Designing a nanobody against ribosomal protein bS6

The target is bS6, a protein of the small ribosomal subunit, here from Chloroflexota. The site spans one face of a helix, the neighbouring strands and a short loop.

Target sequence: MREYELTFIVSPSGEEDQLQATIERVSRLVAGVEGEVTDVQPWGRRRLAYPIRHQRDGYFVTLRLRCRAQATAEIERALGLTEEVLRHLLVRWEAA

Starting nanobody: EVQLVESGGGLVQAGGSLRLSCVASGITVSRSLLAWYRQPPGNERDWVATIYSRITSYADSVKGRFTVSRDNAKNTLYLQMNSLEPEDTATYYCWDSASDIWGQGTLVTVSS

Folding the sequences together gives this model.
């Protein structure tokens, strides 16, 4: 098991509570590969440096998660198919 | 309609403690992703702590000193702040992620 930081941007256009619902969906994806979300840091609504899918801002959130290194490709693939996720970045977390 | 009301702020000496409350209506605290933020004078709003399900998360600057919790019967979110430092001086806000609603804030001043 290794630790990762997953930062993703949720589209502000959609149903109310879309940020929380998206965090729940991502958490289920992580659980589906026998991983665990250990920390949630919401950044709030931020303006994008350039529009993504016609959105000029979005909700930024960083999760700390624990999973097998082999599971990271599946997590990223599933995030790429998640419509409300505009962008994601998954990096290995290292205690400095 | 979602409404969040913070209270419990005040003046406290360094090393002291305060407990902040955020009374919620229009949401169920036990099912919500809720967070505390703070805005130091002349600065931007910074994340402090999050509570969601069984997960609590803290900014590095407050780990070990601050504890976020909730009382589901009172539909209230708490922030217990111990070992306060002058750098903790700020207006503290609670925030509901689902509604993107903020409270009005409660001022905490820590004197040296």
């Amino acid at each position: 098991m290794r630790e990762y930081e997953l930062t993703f941007i949720v589209s502000p256009s959609g149903e109310e509570d879309q940020l929380q619902a998206t965090i729940e969906r991502v958490s289920r994806l992580v659980a589906g590969v026998e991983g665990e979300v250990t920390d949630v840091q919401p950044w709030g609504r931020r303006r994008l440096a350039y529009p993504i899918r016609h959105q000029r801002d979005g909700y930024f959130v960083t999760l700390r998660l624990r999973c097998r290194a082999q599971a990271t490709a599946e997590i990223e693939r599933a995030l790429g198919l998640t419509e409300e996720v505009l962008r994601h970045l998954l990096v290995r977390w290292e205690a400095a | 309609e979602v409404q969040l009301v913070e209270s419990g702020g005040g003046l406290v000496q360094a090393g002291g403690s305060l407990r902040l409350s955020c009374v919620a209506s229009g949401i169920t605290v036990s099912r919500s992703l809720l967070a505390w933020y703070r805005q130091p004078p002349g600065n931007e709003r910074d994340w402090v702590a999050t509570i969601y399900s069984r997960i609590t998360s803290y900014a590095d600057s407050v780990k070990g000193r601050f504890t976020v919790s909730r009382d589901n019967a009172k539909n209230t979110l708490y922030l217990q702040m111990n070992s306060l430092e002058p750098e903790d001086t700020a207006t503290y806000y609670c925030w509901d992620s689902a509604s993107d609603i903020w409270g009005q804030g409660t001022l905490v001043t820590v004197s040296s």

Both chains are numbered sequentially, with no antibody numbering scheme. All structures and binding changes here come from computation, not from experiment.

At the start, the binder's CDR1 meets target Gln20 and Ile23 on the helix. CDR2 reaches from that helix to the strand carrying Val37, Asp39 and Val40, while CDR3 touches target Asp17, Pro42 and Tyr59. Framework residues Tyr37 and Trp47 also contact target Pro42. Each candidate carries binder mutations and is compared with the template, the best design so far.

1. S32P+S97G alters CDR1 and CDR3, where both serines graze target Gln20 and Ser97 also brushes Leu19. The pair is expected to improve binding and becomes the template. The new residues make equally light contact, and binder Tyr52 loses a hydrogen bond to target Glu24, so contacts do not explain the gain. Proline's rigidity or glycine's freedom may suit the loop shapes.

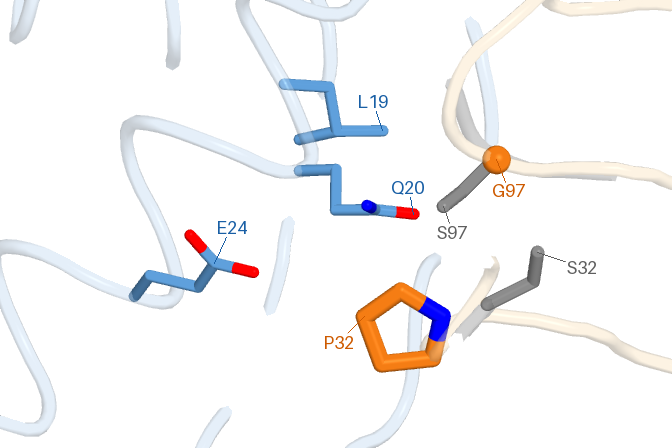
S32P and S97G near target Leu19, Gln20 and Glu24, with old side chains gray, new ones orange and target residues blue. In every panel, a dashed line is a polar contact in that particular model; the text follows the consensus of the predictions, so the two can differ.

2. Y52E+T56V changes CDR2, where Tyr52 rests against target Ile23 and Val40, and Thr56 skims Asp39. The modelled interaction loses much of the template's strength, and no reliable pose emerges. Glutamate probably makes a poor substitute for a ring on this hydrophobic patch, especially beside the target's acidic Glu24.

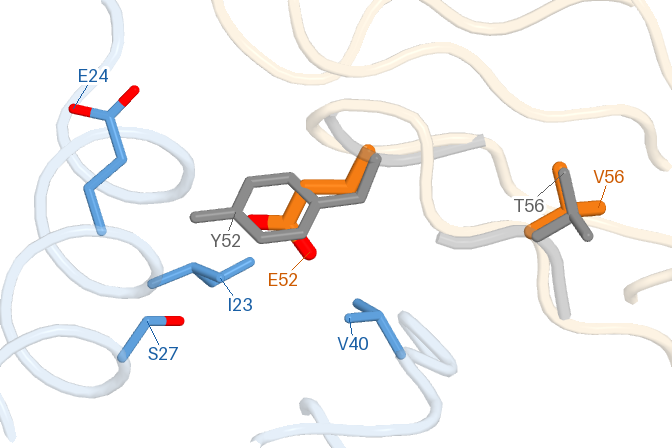
Y52E and T56V, overlaid on the template's pose, with target Ile23, Glu24 and Val40.

3. T50S+Y52K+D100E replaces Tyr52 along with Thr50, which hydrogen-bonds to the target's Val40 backbone and touches Val40 and Pro42, and Asp100, which leans on target Tyr59. Predicted affinity turns out far lower, with the binder's placement uncertain. Either charge at position 52 has now accompanied a loss, suggesting that the missing ring matters, although the other mutations may contribute.

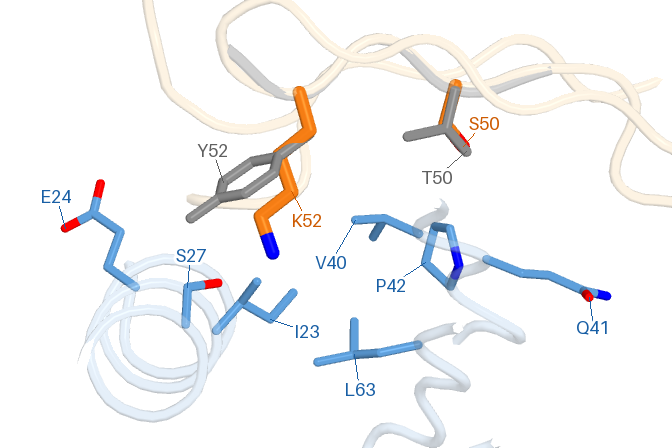
T50S and Y52K, overlaid on the template's pose, with target Ile23, Val40 and Pro42.

4. Y52V+A98M changes the tyrosine covering target Ile23 and Val40, and a CDR3 alanine lying against target Gln20. In predicted binding, this is a large step backward, without a dependable pose. Valine is hydrophobic but may be too short to span the patch, and methionine may crowd the helix.

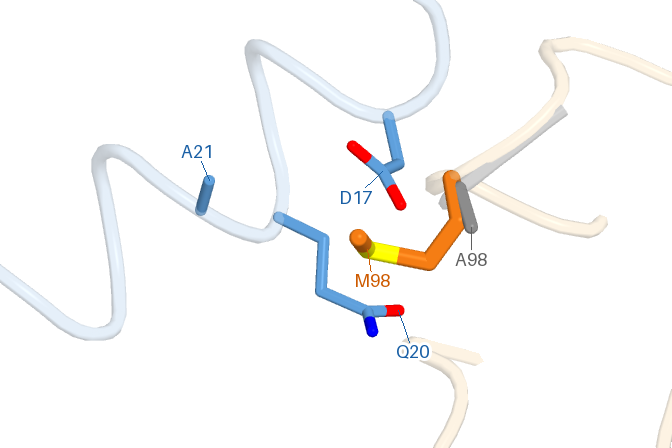
A98M, overlaid on the template's pose, with target Asp17, Gln20 and Ala21.

5. R31Q+S57E replaces CDR1's Arg31, which only grazes target Gln20, and CDR2's Ser57, which touches target Asp39 and hydrogen-bonds to the Val40 backbone. These mutations greatly weaken computed binding and leave the pose unresolved. A plausible cause is exchanging a small hydrogen-bonding group for a longer acid next to Asp39.

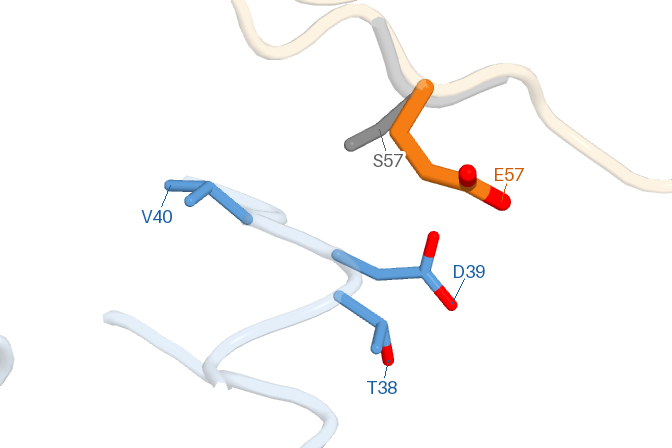
S57E with target Thr38, Asp39 and Val40.

6. S30G+Y52V+T56I pairs the loss of Tyr52's ring with changes at Ser30, which has no steady target contact, and Thr56, at the fringe of target Asp39. Relative to the template, the modelled association is much weaker and its geometry uncertain. Valine at 52 has now fared badly with different partners, making it the likeliest cause.

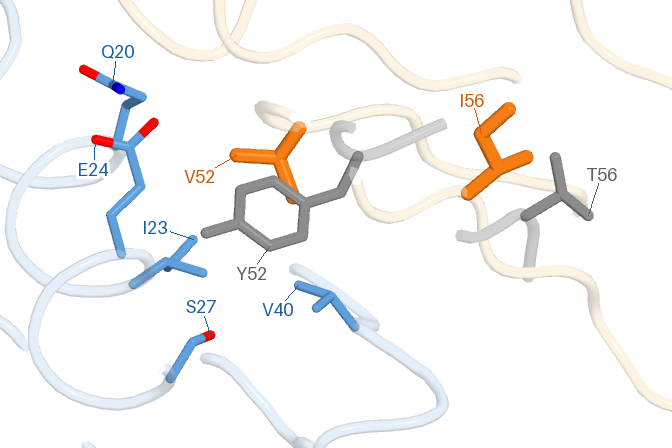
Y52V and T56I with target Ile23, Glu24 and Val40.

7. R31H+L33P changes CDR1, where Arg31 brushes target Gln20, and Leu33 nestles against Leu19 and Gln20 while its backbone hydrogen-bonds to Gln20. The pair is expected to weaken binding sharply, and no trustworthy pose results. Proline lacks both a backbone NH and leucine's reach, so it could disrupt both kinds of contact.

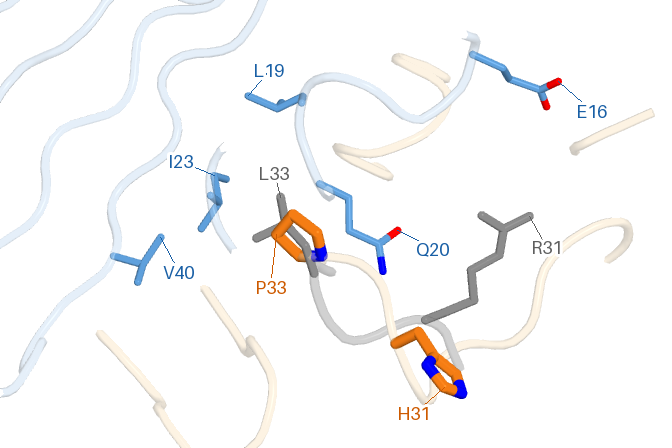
R31H and L33P with target Leu19, Gln20 and Ile23.

8. Y52M+D100M puts methionine in place of the ring on target Ile23 and Val40 and the aspartate beside target Tyr59. The predicted interaction falls far below the template's strength, with no settled placement. A flexible hydrophobic chain may be no match for a flat ring, though D100M could share responsibility.

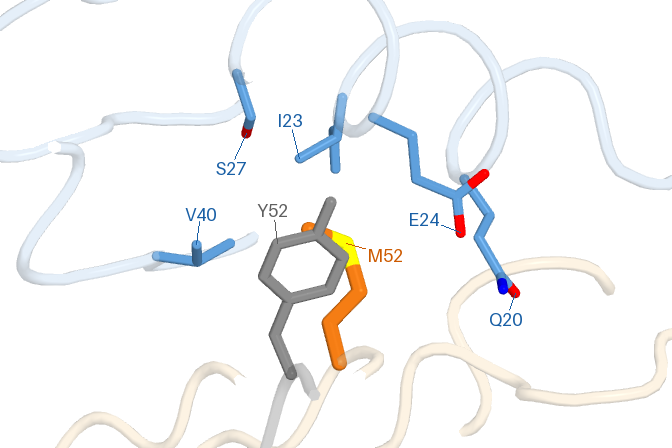
Y52M with target Ile23, Glu24 and Val40.

9. Y52F+A98G removes the hydroxyl from the ring on target Ile23 and Val40, and the methyl group that touches target Gln20. Computed affinity turns out higher, and both mutations enter the template. Phe52 contacts target Ile23, Glu24 and Val40, while Gly98 forms a backbone-to-backbone hydrogen bond with target Asp17. The hydroxyl appears dispensable, and glycine may let CDR3 approach more closely, but their contributions cannot be separated.

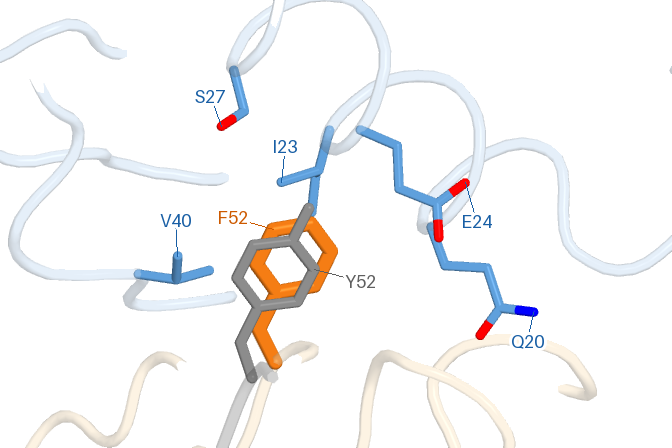
Y52F with target Ile23, Glu24 and Val40.

10. T50S+D96T+D100N changes Thr50, on target Val40 and Pro42; Asp96, which has no steady contact; and Asp100, now touching and hydrogen-bonding to target Tyr59. In modelled binding, this is an improvement, and it becomes the template. Ser50 keeps the bond to the Val40 backbone and the Pro42 contact, Asn100 keeps the Tyr59 bond, and Thr96 stays clear. Binder Trp47 gains contact with target Trp43, Ser57 trades packing against target Asp39 for a hydrogen bond, and Leu33 leaves target Leu19. Shedding two negative charges may help at this acidic site. The result also suggests that T50S was not the main problem in candidate 3.

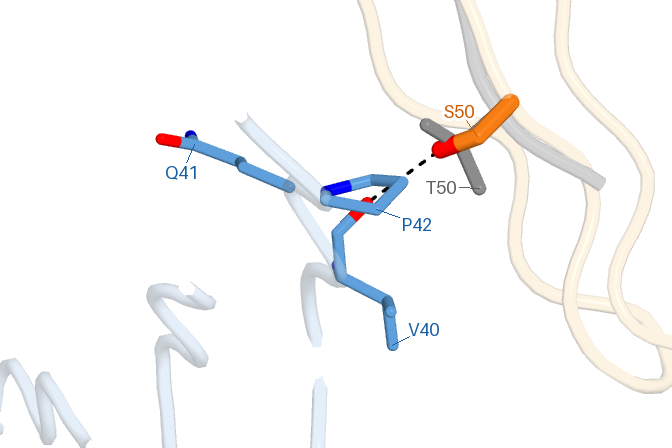
T50S with target Val40, Gln41 and Pro42.

11. G97K+G98N+N100R enlarges three CDR3 residues. Gly97 skims target Glu16, Asp17 and Gln20, Gly98's backbone now bonds to Gln20, and Asn100 bonds to Tyr59. The mutations strongly weaken predicted binding. Lys97 and Asn98 both hydrogen-bond to target Glu16, and Lys97 touches Leu19 and Tyr59, but Arg100 sits near the like-charged target Arg45. Binder Leu33 loses its hold on target Gln20, and Trp47 leaves Trp43. The new contacts apparently cannot repay that disruption.

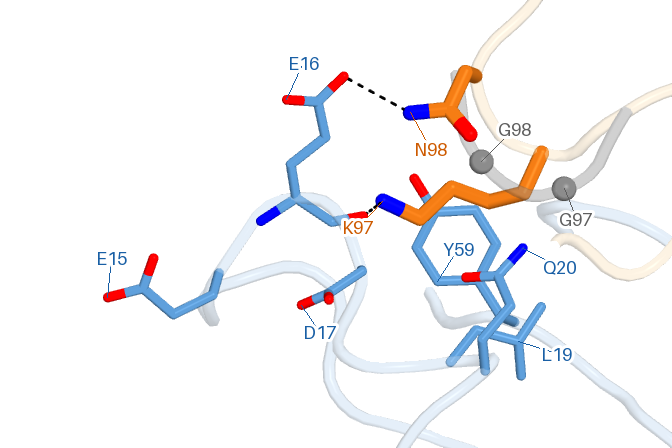
G97K and G98N with target Glu16, Leu19, Gln20 and Tyr59, the old binder overlaid on the new pose.

12. F52L+S57D replaces the ring on target Ile23, Glu24 and Val40, and the serine bonded to target Asp39 and the Val40 backbone. The computed association is far weaker than the template's, with no credible pose. Leucine probably covers less of the patch, while aspartate would face another acid.

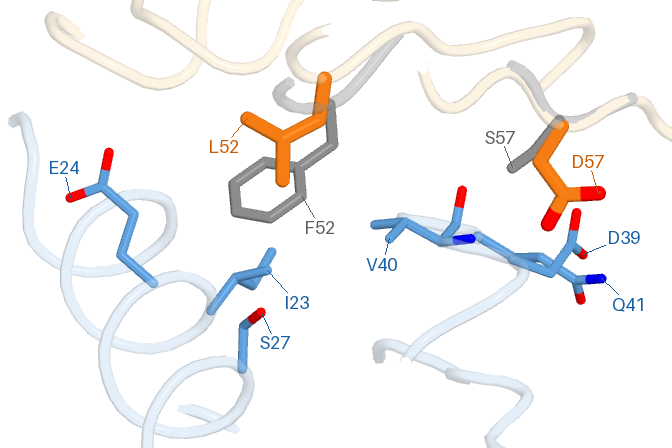
F52L and S57D, overlaid on the template's pose, with target Ile23, Asp39 and Val40.

13. G97K+S99K adds two positive charges to CDR3, where Gly97 lightly touches target Glu16, Asp17 and Gln20, and Ser99 grazes Glu16. The pair is expected to weaken binding greatly. Lys97 lies against Gln20 and Lys99 finds no steady partner. Neither forms a salt bridge, so nearby acids seem insufficient reason to add lysine.

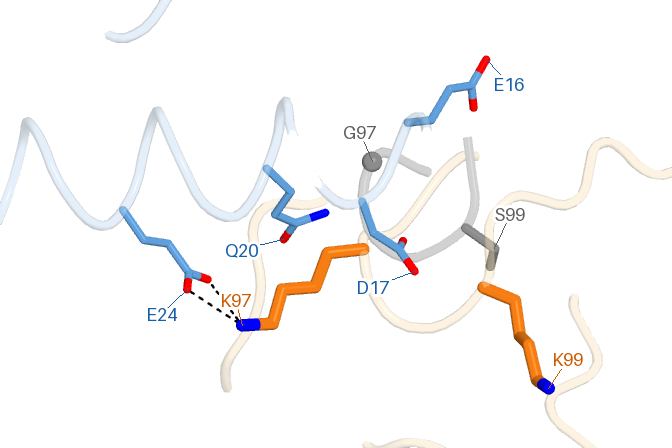
G97K and S99K with target Glu16, Asp17 and Gln20.

14. P32S+S50T restores two starting residues, replacing the proline that brushes target Gln20 and the serine on target Val40 and Pro42. The modelled interaction loses strength against the template. Ser32 still only grazes Gln20, and Thr50 regains packing with Val40. Among other shifts, binder Phe52 moves off Val40, Trp47 leaves target Trp43, and Ser57 loses its bond to target Asp39. Threonine's extra methyl may displace its neighbours, though losing the proline could also matter.

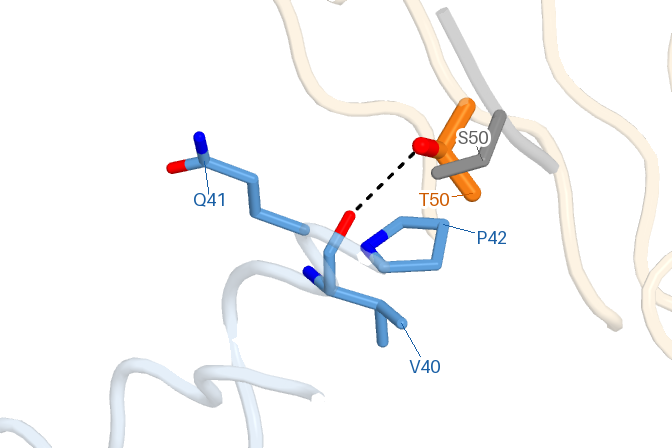
S50T with target Val40, Gln41 and Pro42.

15. F52L+S57G shrinks the ring spanning target Ile23, Glu24 and Val40, and removes the hydroxyl beside target Asp39 and Val40. Predicted affinity turns out much lower. Leu52 reaches only Ile23, Gly57 makes neither of serine's hydrogen bonds, and binder Leu33 loses packing with target Gln20. With no charge added, the loss suggests that the ring, the hydroxyl or both are valuable in themselves.

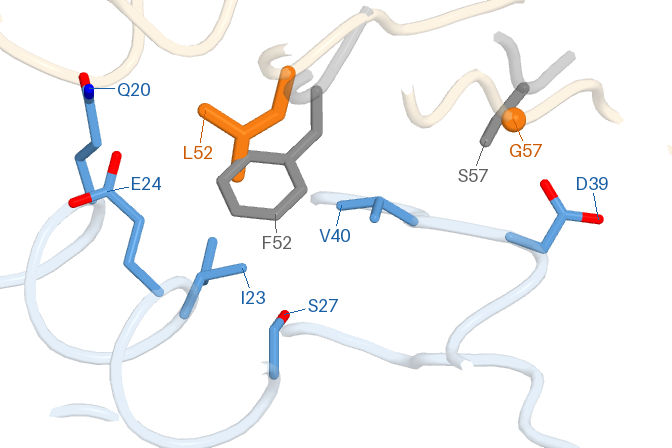
F52L and S57G with target Ile23, Glu24, Asp39 and Val40.

16. R31D+T56A changes two peripheral residues: Arg31 skims target Gln20 and Glu24, and Thr56 skims Asp39. In computed binding, this is a long step backward. Asp31 still grazes Gln20, Ala56 has no steady contact, and binder Ile55 loses touch with target Asp39. These small changes do not readily explain so large a drop.

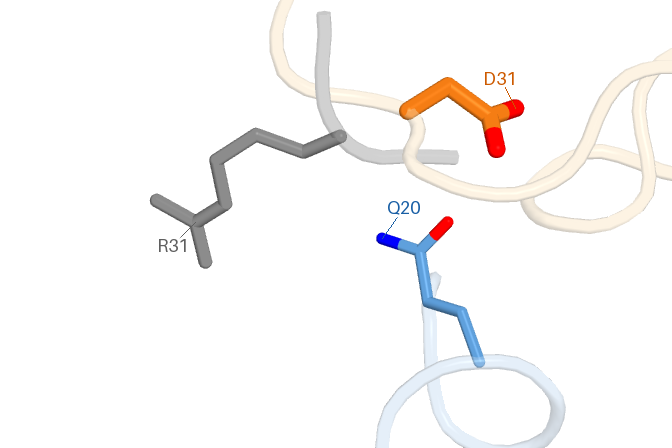
R31D with target Gln20, the old binder overlaid on the new pose.

17. A35F+N100Y places rings at CDR1's Ala35, which just reaches target Pro42, and at Asn100, hydrogen-bonded to target Tyr59. The mutations severely weaken predicted binding, and the binder cannot be placed with confidence. Either ring may be too bulky for its position.

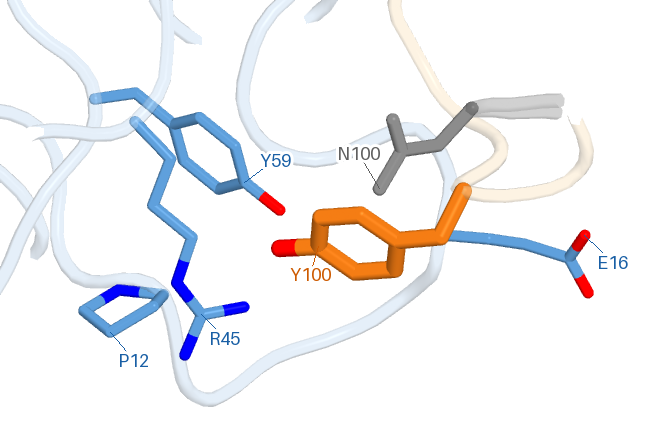
N100Y, overlaid on the template's pose, with target Glu16, Arg45 and Tyr59.

The best design overall is candidate 10, carrying S32P+T50S+Y52F+D96T+S97G+A98G+D100N. It is predicted to bind far better than the starting nanobody, and its interface is modelled with confidence.

Final sequence: EVQLVESGGGLVQAGGSLRLSCVASGITVSRPLLAWYRQPPGNERDWVASIFSRITSYADSVKGRFTVSRDNAKNTLYLQMNSLEPEDTATYYCWTGGSNIWGQGTLVTVSS

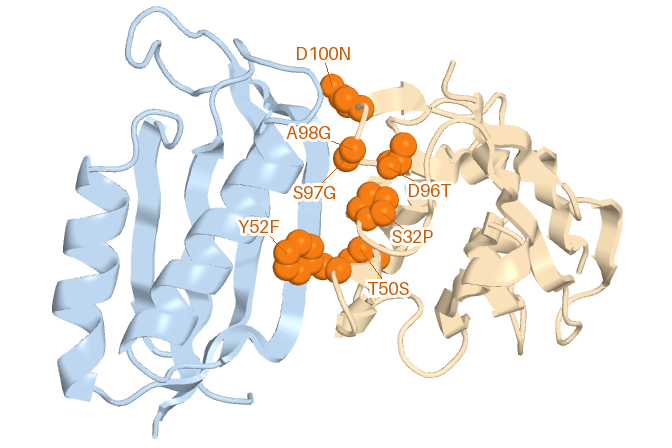
The final complex, with the target pale blue, the binder pale orange and side chains that differ from the start as orange spheres.

For this target, the predictions favor an aromatic ring at binder position 52, covering target Ile23 and Val40. They favor small hydroxyl residues at 50 and 57, bonding to the Val40 backbone and, from 57, to Asp39. Binder Leu33 and Gly98 hold target Gln20 through their backbones, and a compact polar residue at 100 bonds to target Tyr59. Proline at 32, threonine at 96 and glycine at 97 accompany the gains without strong contacts of their own. Binder Tyr37, Trp47, Ile55 and Trp95, never varied, complete the interface against the target's strand and Leu19. Binder Lys63 remains near the like-charged target Arg64, an untested possible weakness.

Since mutations always came in groups, individual preferences are inferences. With that caution, the predictions argue against nonaromatic residues at 52, acids or glycine at 57, proline at 33, bulk at 35 and long side chains across 97 to 100. Every candidate that altered Arg31 or Thr56 also fared poorly, so light contact is no guarantee that a position is free to change.